The target was a MoaD/ThiS family protein from a Bacillota bacterium.

Target sequence: MARIVLHLTLRKHAEEKEIELSLQEPMPLLGFLASRQIPADQVGLVVRNGRWEDKNTCLIHNDDRIELFPFLQGG

Starting antibody Fv, with heavy (HC) and light (LC) chains each numbered sequentially: VH: EVQLQQSGAELVRPGALVKLSCKASGFAHRNYQHHWVKQRPEQGLEWIGWIIILLGFTIYDPRFRGKASITADTSSNTAYLQLSSLTSEDAAVYYCATDVSFNGLELDYWGQGTTLTVSA VL: DIQMTQSPSSLFASLGGKVTITCKASQDVGDLVAWFQHKPGKGPRLLIHYASTLRPGIPSRFSGSGSGRDYSFSISNLEPEDIATYYCLQVLKSPTFGGGTKLEIK

All structures and binding outcomes described here were computed rather than measured.

The first variant changed HC valine 100 to tyrosine, LC leucine 92 to tryptophan and LC serine 94 to threonine. The modelled interaction became weaker. Both CDR3 loops gained aromatic bulk, but neither this variant nor the starting design could be placed reliably on the target, so contacts offered no explanation. The starting design remained the current lead.

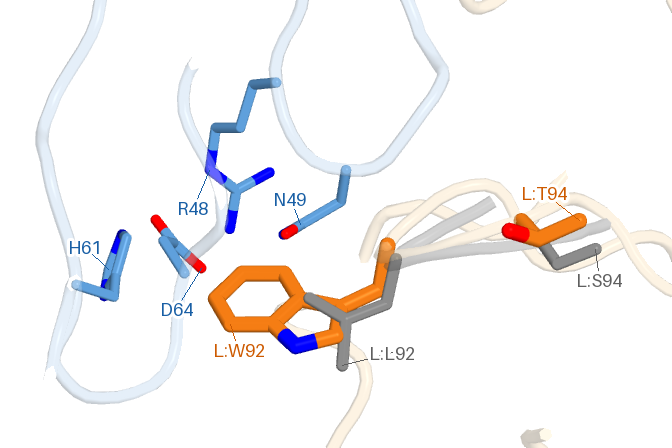
LC leucine 92 to tryptophan and serine 94 to threonine near target Arg48, Asn49, His61 and Asp64, with old side chains gray, new ones orange and target residues blue. Dashes in these pictures mark polar contacts in a single prediction; a bond that most other predictions lack is treated as absent in the text.

The second variant combined HC isoleucine 52 to threonine, leucine 54 to phenylalanine and isoleucine 59 to methionine with LC proline 95 to glutamine, and the modelled interaction weakened. Reshaping the hydrophobic side chains of CDR-H2 and removing a CDR-L3 proline still gave no dependable binding geometry to interpret.

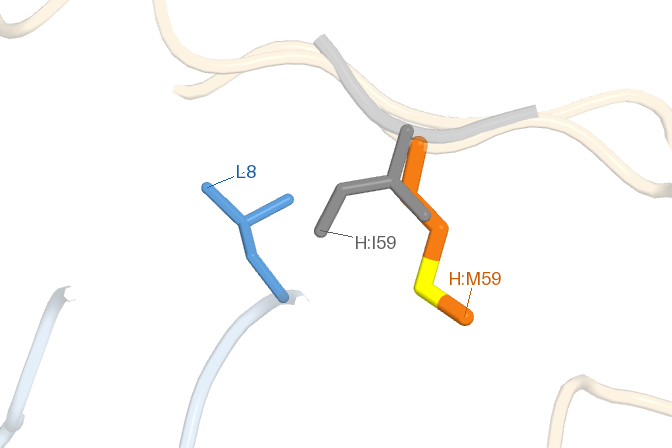
HC isoleucine 59 to methionine beside target Leu8.

Next came HC valine 100 to leucine and serine 101 to glycine, with LC glycine 30 to asparagine and serine 94 to aspartate. The modelled interaction grew stronger, and this variant became the current lead. A defined complex emerged, in which LC Asp94 formed a salt bridge with target Arg51, hydrogen-bonded to the backbone of target Trp52 and rested against that residue. HC Leu100, HC Gly101 and LC Asn30 only grazed target Gly74, Gln73 and Asn56, respectively. A carboxylate can both pair with arginine and accept a backbone hydrogen bond, making the aspartate a plausible contributor, although it was not tested alone.

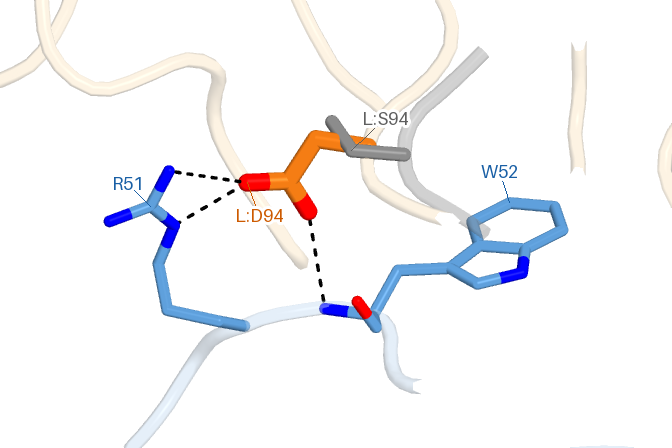
LC serine 94 to aspartate with target Arg51 and Trp52.

Changing HC leucine 55 to arginine, phenylalanine 102 to glutamate and glutamate 106 to glycine, along with LC leucine 92 to isoleucine, made the modelled interaction much weaker. In the current lead, HC Leu55 lay against target Leu8 and Phe69, HC Phe102 against target Leu72, and LC Leu92 against target Asp54. The variant had no reliable placement, perhaps because charged groups were poor partners for those leucine and phenylalanine surfaces.

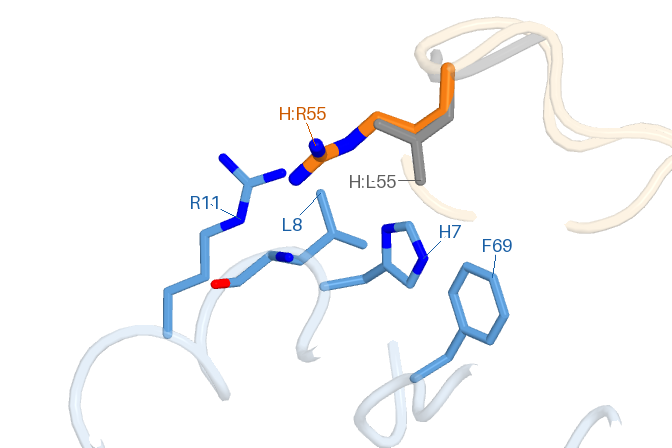
HC leucine 55 to arginine, overlaid on the earlier complex near target His7, Leu8, Arg11 and Phe69.

With HC tyrosine 32 to isoleucine, phenylalanine 102 to glycine and glycine 104 to proline, the modelled interaction weakened sharply. HC Tyr32 and Gly104 had only brushed target Gln73 and Trp52, respectively. Glycine at HC 102 removed the ring that met target Leu72, while proline restricted the nearby backbone. Together they may have reshaped CDR-H3, though the complex was too uncertain to show this.

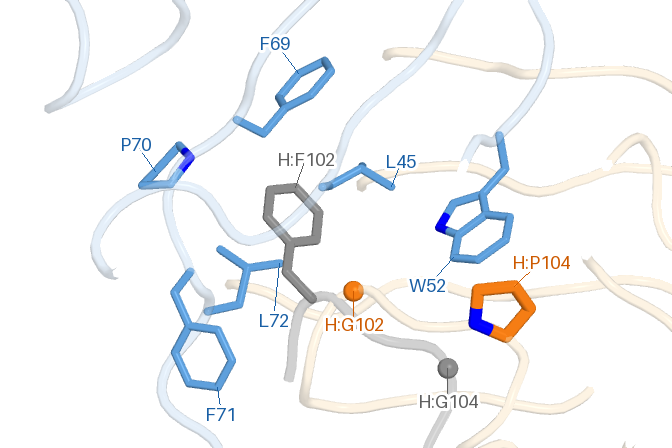
HC phenylalanine 102 to glycine and glycine 104 to proline among target Leu45, Trp52 and Phe69 through Leu72.

Another variant carried HC phenylalanine 57 to arginine and phenylalanine 102 to leucine, plus LC valine 91 to threonine and aspartate 94 to glycine. Its modelled interaction was weaker, and its orientation unresolved. HC Phe57 had covered target Val47, Glu67 and Phe69, a largely nonpolar patch that probably suited arginine poorly despite the glutamate. LC Val91 had used its backbone to hydrogen-bond to target Trp52, and glycine at LC 94 could not keep the salt bridge to target Arg51.

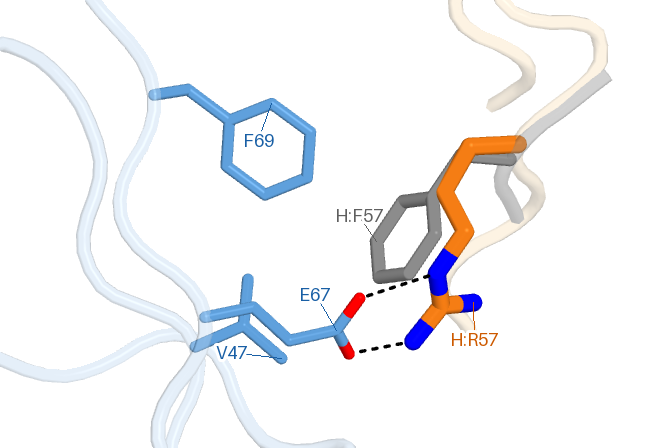
HC phenylalanine 57 to arginine facing target Val47, Glu67 and Phe69.

Substituting HC leucine 100 to glycine and phenylalanine 102 to asparagine, together with LC lysine 93 to leucine and aspartate 94 to alanine, weakened the modelled interaction. HC Leu100 and LC Lys93 had made only glancing contacts. The likelier costs were the ring beside target Leu72 and the charge opposite target Arg51, but no trustworthy complex remained to confirm either.

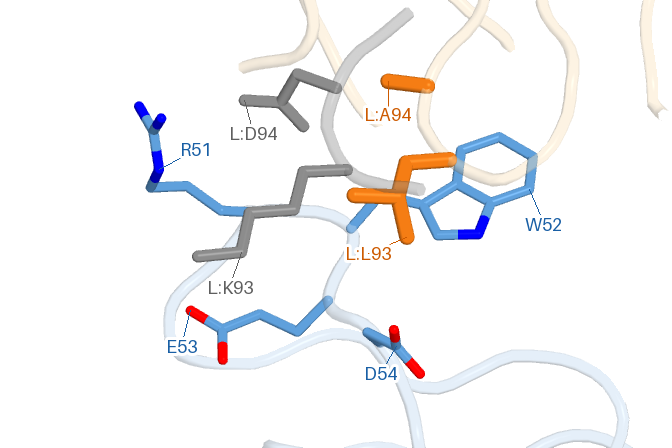
LC lysine 93 to leucine and aspartate 94 to alanine along target Arg51 through Asp54.

The next set was HC phenylalanine 57 to tyrosine, leucine 100 to phenylalanine and glycine 101 to leucine, with LC aspartate 94 to tyrosine. A far weaker modelled interaction resulted, without a settled geometry. Every side chain grew, so crowding was possible, both where HC Phe57 had met target Val47, Glu67 and Phe69 and where CDR-H3 had skimmed target Gln73 and Gly74. Tyrosine at LC 94 also lacked the charge to pair with target Arg51.

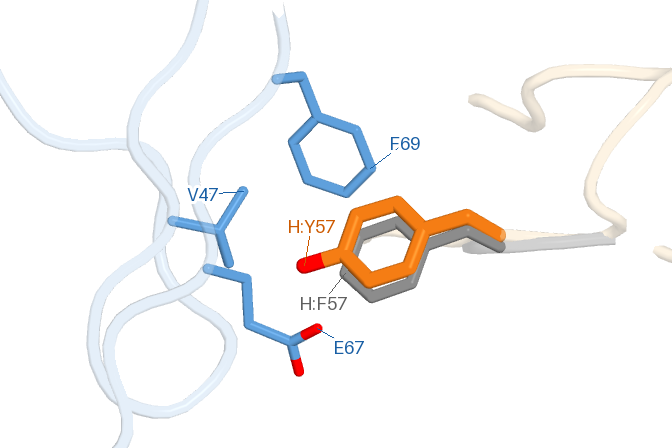
HC phenylalanine 57 to tyrosine, overlaid on the earlier complex near target Val47, Glu67 and Phe69.

HC tryptophan 50 to leucine was then paired with LC leucine 92 to valine. The modelled interaction became much stronger, and both substitutions passed into the current lead. HC Trp50 had leaned on target Leu45, whereas the leucine met target Trp52. LC Val92 kept its predecessor's packing against target Asp54 and added a hydrogen bond between their backbones. Smaller hydrophobic side chains may have let this target loop seat more closely, although the share of each substitution was unknown.

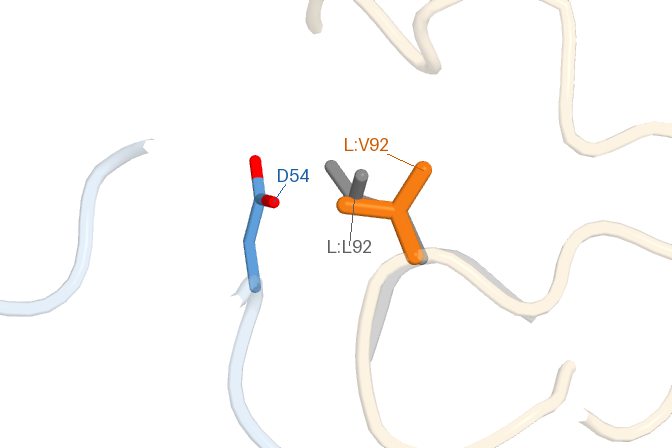
LC leucine 92 to valine beside target Asp54.

After HC asparagine 31 to isoleucine and LC aspartate 94 to leucine, the modelled interaction was much weaker. HC Asn31 had rested on target Leu72. LC Asp94 had held target Arg51 by a salt bridge and target Trp52 by hydrogen bonds from both its backbone and its side chain. Leucine resembles aspartate in outline but lacks its charge and side-chain acceptors, which could explain why the defined complex disappeared, though the HC change may have contributed.

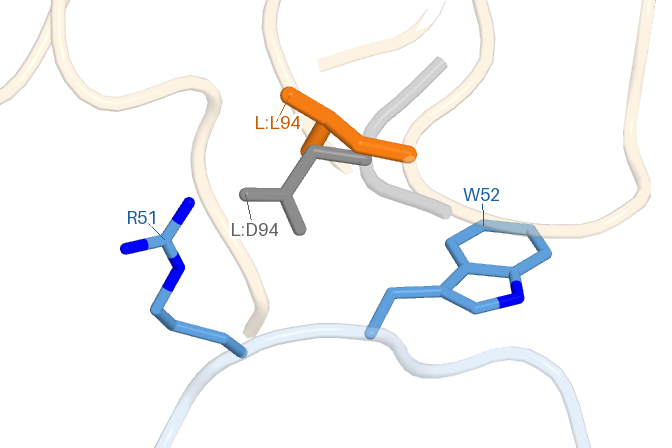
LC aspartate 94 to leucine with target Arg51 and Trp52.

A variant bearing HC phenylalanine 27 to proline, leucine 55 to tyrosine and asparagine 103 to aspartate, plus LC aspartate 94 to glycine, greatly weakened the modelled interaction and could not be positioned with confidence. HC Phe27 had made no lasting contact, but HC Leu55 had fitted against target His7, Leu8 and Phe69, and HC Asn103 against target Phe71. Added bulk at the first site, charge at the second and the missing LC carboxylate were all possible costs.

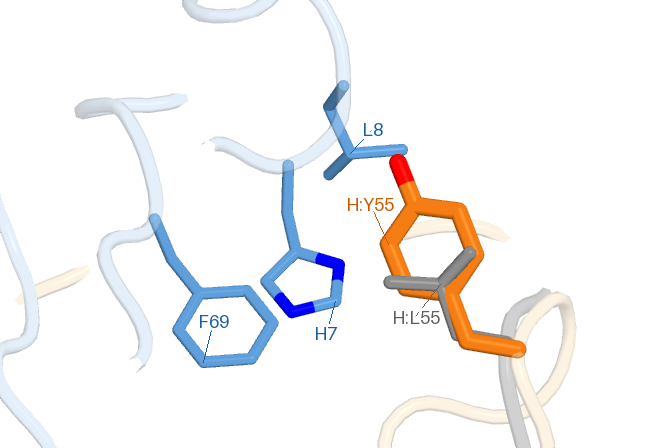
HC leucine 55 to tyrosine, overlaid on the earlier complex near target His7, Leu8 and Phe69.

HC leucine 55 to serine, leucine 100 to asparagine and phenylalanine 102 to tryptophan were tried with LC lysine 93 to alanine. The modelled interaction got weaker, even though several contacts appeared. HC Trp102 spread across target Pro70, Phe71 and Leu72, and HC Asn100 made a backbone hydrogen bond with target Gly74. LC Ala93 and Asp94 settled against target Glu53 and Trp52, respectively. HC Ser55, however, lost target His7 and Leu8 and scarcely reached Phe69. That loss of hydrophobic cover may have outweighed the gains.

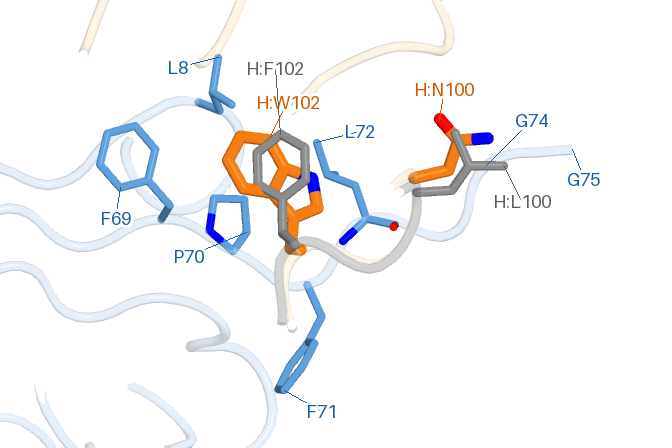
HC phenylalanine 102 to tryptophan and leucine 100 to asparagine near target Leu8, Phe69 through Leu72, Gly74 and Gly75.

Changing HC asparagine 31 to leucine, leucine 55 to isoleucine and phenylalanine 102 to isoleucine left the modelled interaction weaker. HC positions 31 and 102 both let go of target Leu72, while HC Ile55 kept target His7 and Phe69 but lost Leu8. A backbone hydrogen bond to target Trp52 vanished at LC Asp94 as another appeared at LC Val92, and HC His29 reached target Gly74. Hydrophobicity alone seemed insufficient without a matching shape.

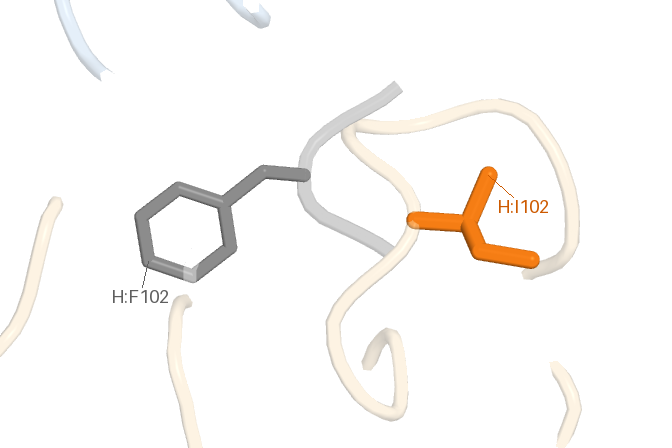
HC phenylalanine 102 to isoleucine, with no target residue near enough to be drawn.

Changing HC alanine 28 to threonine, glutamine 33 to glycine and leucine 105 to methionine made the modelled interaction stronger, and this variant took over as the current lead. None of the new residues touched the target consistently, and of the old ones only HC Gln33 had brushed it, at target Leu45. Direct contacts did not explain the gain, which may have come from altered loop conformation.

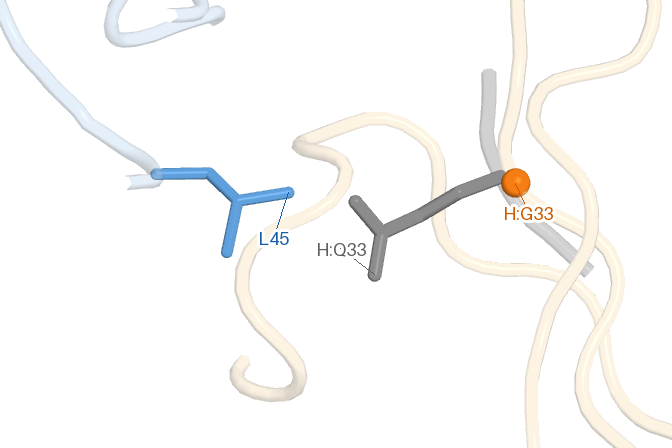
HC glutamine 33 to glycine near target Leu45.

The following variant joined HC asparagine 31 to histidine and phenylalanine 57 to aspartate with LC lysine 93 to arginine. The modelled interaction became far weaker, and the arrangement uncertain. In the current lead, HC Asn31 had grazed target Leu8 and LC Lys93 had lain against target Asp54. Aspartate at HC 57 took the ring away from target Val47 and Phe69 and would have put a like charge near target Glu67, a probable double penalty.

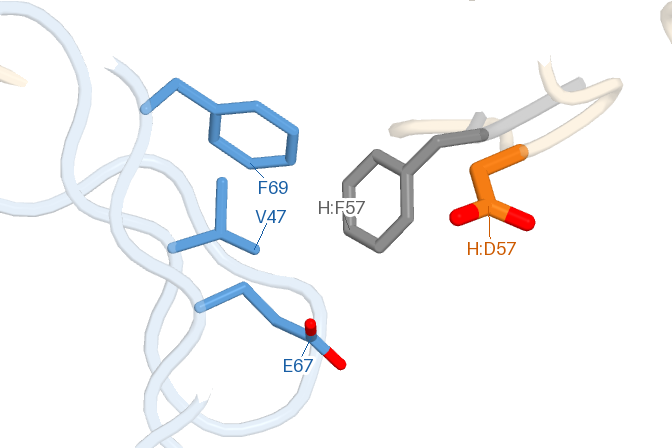
HC phenylalanine 57 to aspartate, overlaid on the earlier complex near target Val47, Glu67 and Phe69.

LC asparagine 30 to alanine and lysine 93 to proline together weakened the modelled interaction severely. LC Asn30 had only skimmed target Asn56. LC Lys93, besides contacting target Asp54, sat between two residues whose backbones bonded to the target. Proline may have distorted that stretch of CDR-L3, though no dependable structure was obtained.

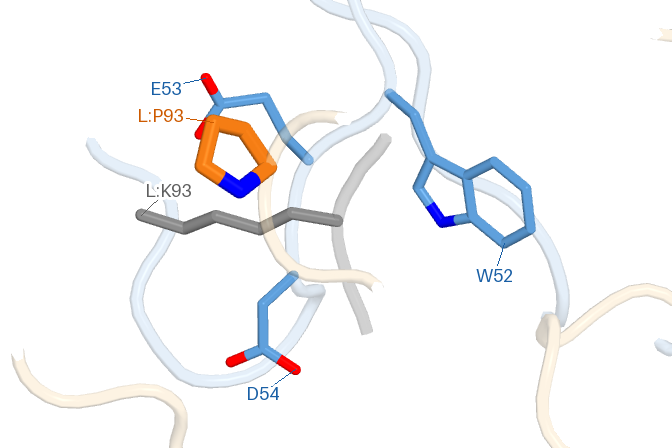
LC lysine 93 to proline alongside target Trp52, Glu53 and Asp54.

With HC asparagine 31 to methionine and asparagine 103 to arginine, the modelled interaction was essentially unchanged, and the current lead was kept. Faint contacts with target Leu8 and Trp52 disappeared, while HC Arg103 still brushed target Phe71. Elsewhere, HC Tyr32 hydrogen-bonded to the backbone of target Pro70 and met target Leu72, and HC Gly101 formed a backbone hydrogen bond with that leucine. HC Phe102 lost target Leu8, so gains and losses may have cancelled.

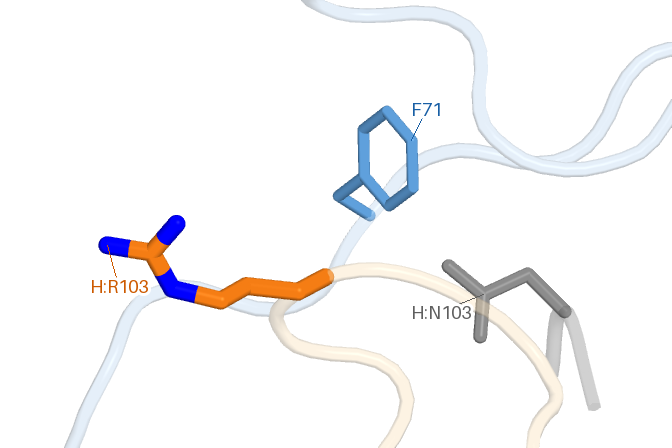
HC asparagine 103 to arginine near target Phe71.

HC isoleucine 52 to threonine was combined with HC glycine 104 to serine. The modelled interaction turned much weaker, with no clear binding mode. HC Ile52 had pressed against target Phe69, which the smaller, more polar threonine would probably cover less well. HC Gly104 had lain just within reach of target Trp52, where an added side chain may have crowded the interface or strained the loop.

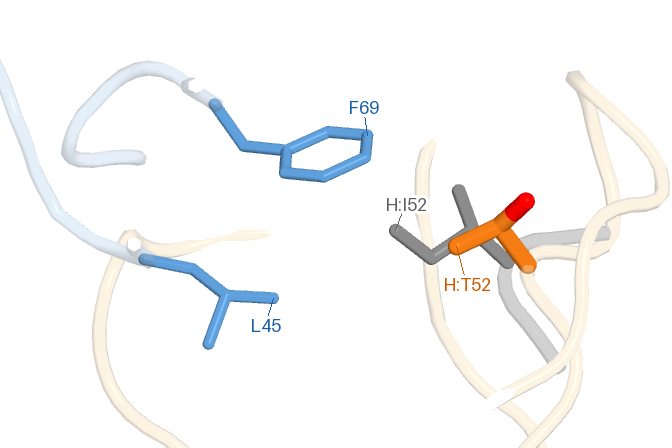
HC isoleucine 52 to threonine, overlaid on the earlier complex near target Leu45 and Phe69.

The best design overall differed from the start by HC Thr28, Gly33, Leu50, Leu100, Gly101 and Met105, and LC Asn30, Val92 and Asp94. Its modelled interaction was much stronger than that of the starting design, and its interface was predicted with confidence.

Final sequence: VH: EVQLQQSGAELVRPGALVKLSCKASGFTHRNYGHHWVKQRPEQGLEWIGLIIILLGFTIYDPRFRGKASITADTSSNTAYLQLSSLTSEDAAVYYCATDLGFNGMELDYWGQGTTLTVSA VL: DIQMTQSPSSLFASLGGKVTITCKASQDVNDLVAWFQHKPGKGPRLLIHYASTLRPGIPSRFSGSGSGRDYSFSISNLEPEDIATYYCLQVVKDPTFGGGTKLEIK

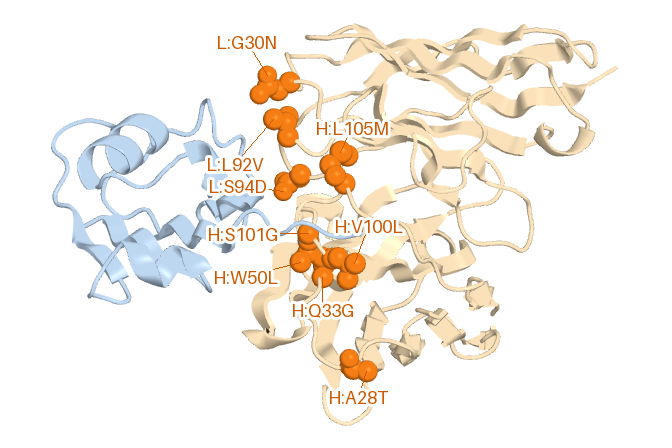
The final complex, with the target pale blue, the binder pale orange and side chains that differ from the start as orange spheres.

The predictions favored a binder that engaged the target loop from Gly50 to Asp54 through charge, backbone pairing and close packing. LC Asp94 and Asp1 supplied acidic partners for target Arg51. The backbones of LC Val91, Val92 and Asp94 bonded to target Trp52 or Asp54, and HC Arg65 bonded to the backbone of target Gly50. HC His35, Trp47 and Leu50 and LC Pro95 surrounded target Trp52. Smaller aliphatic residues at HC 50 and LC 92 were favored as a pair.

They also favored well-shaped hydrophobic cover next to that loop: HC Ile52, Leu55 and Phe57 around target Phe69, HC Phe57 and Ile59 on target Val47, and HC Phe102 between target Leu8 and Leu72. Modelled interactions were weaker in every variant that removed LC Asp94, replaced HC Ile52, Leu55, Phe57, Phe102 or Gly104, or introduced proline into a binding loop. Because substitutions always came in groups, these preferences for individual positions remained inferences.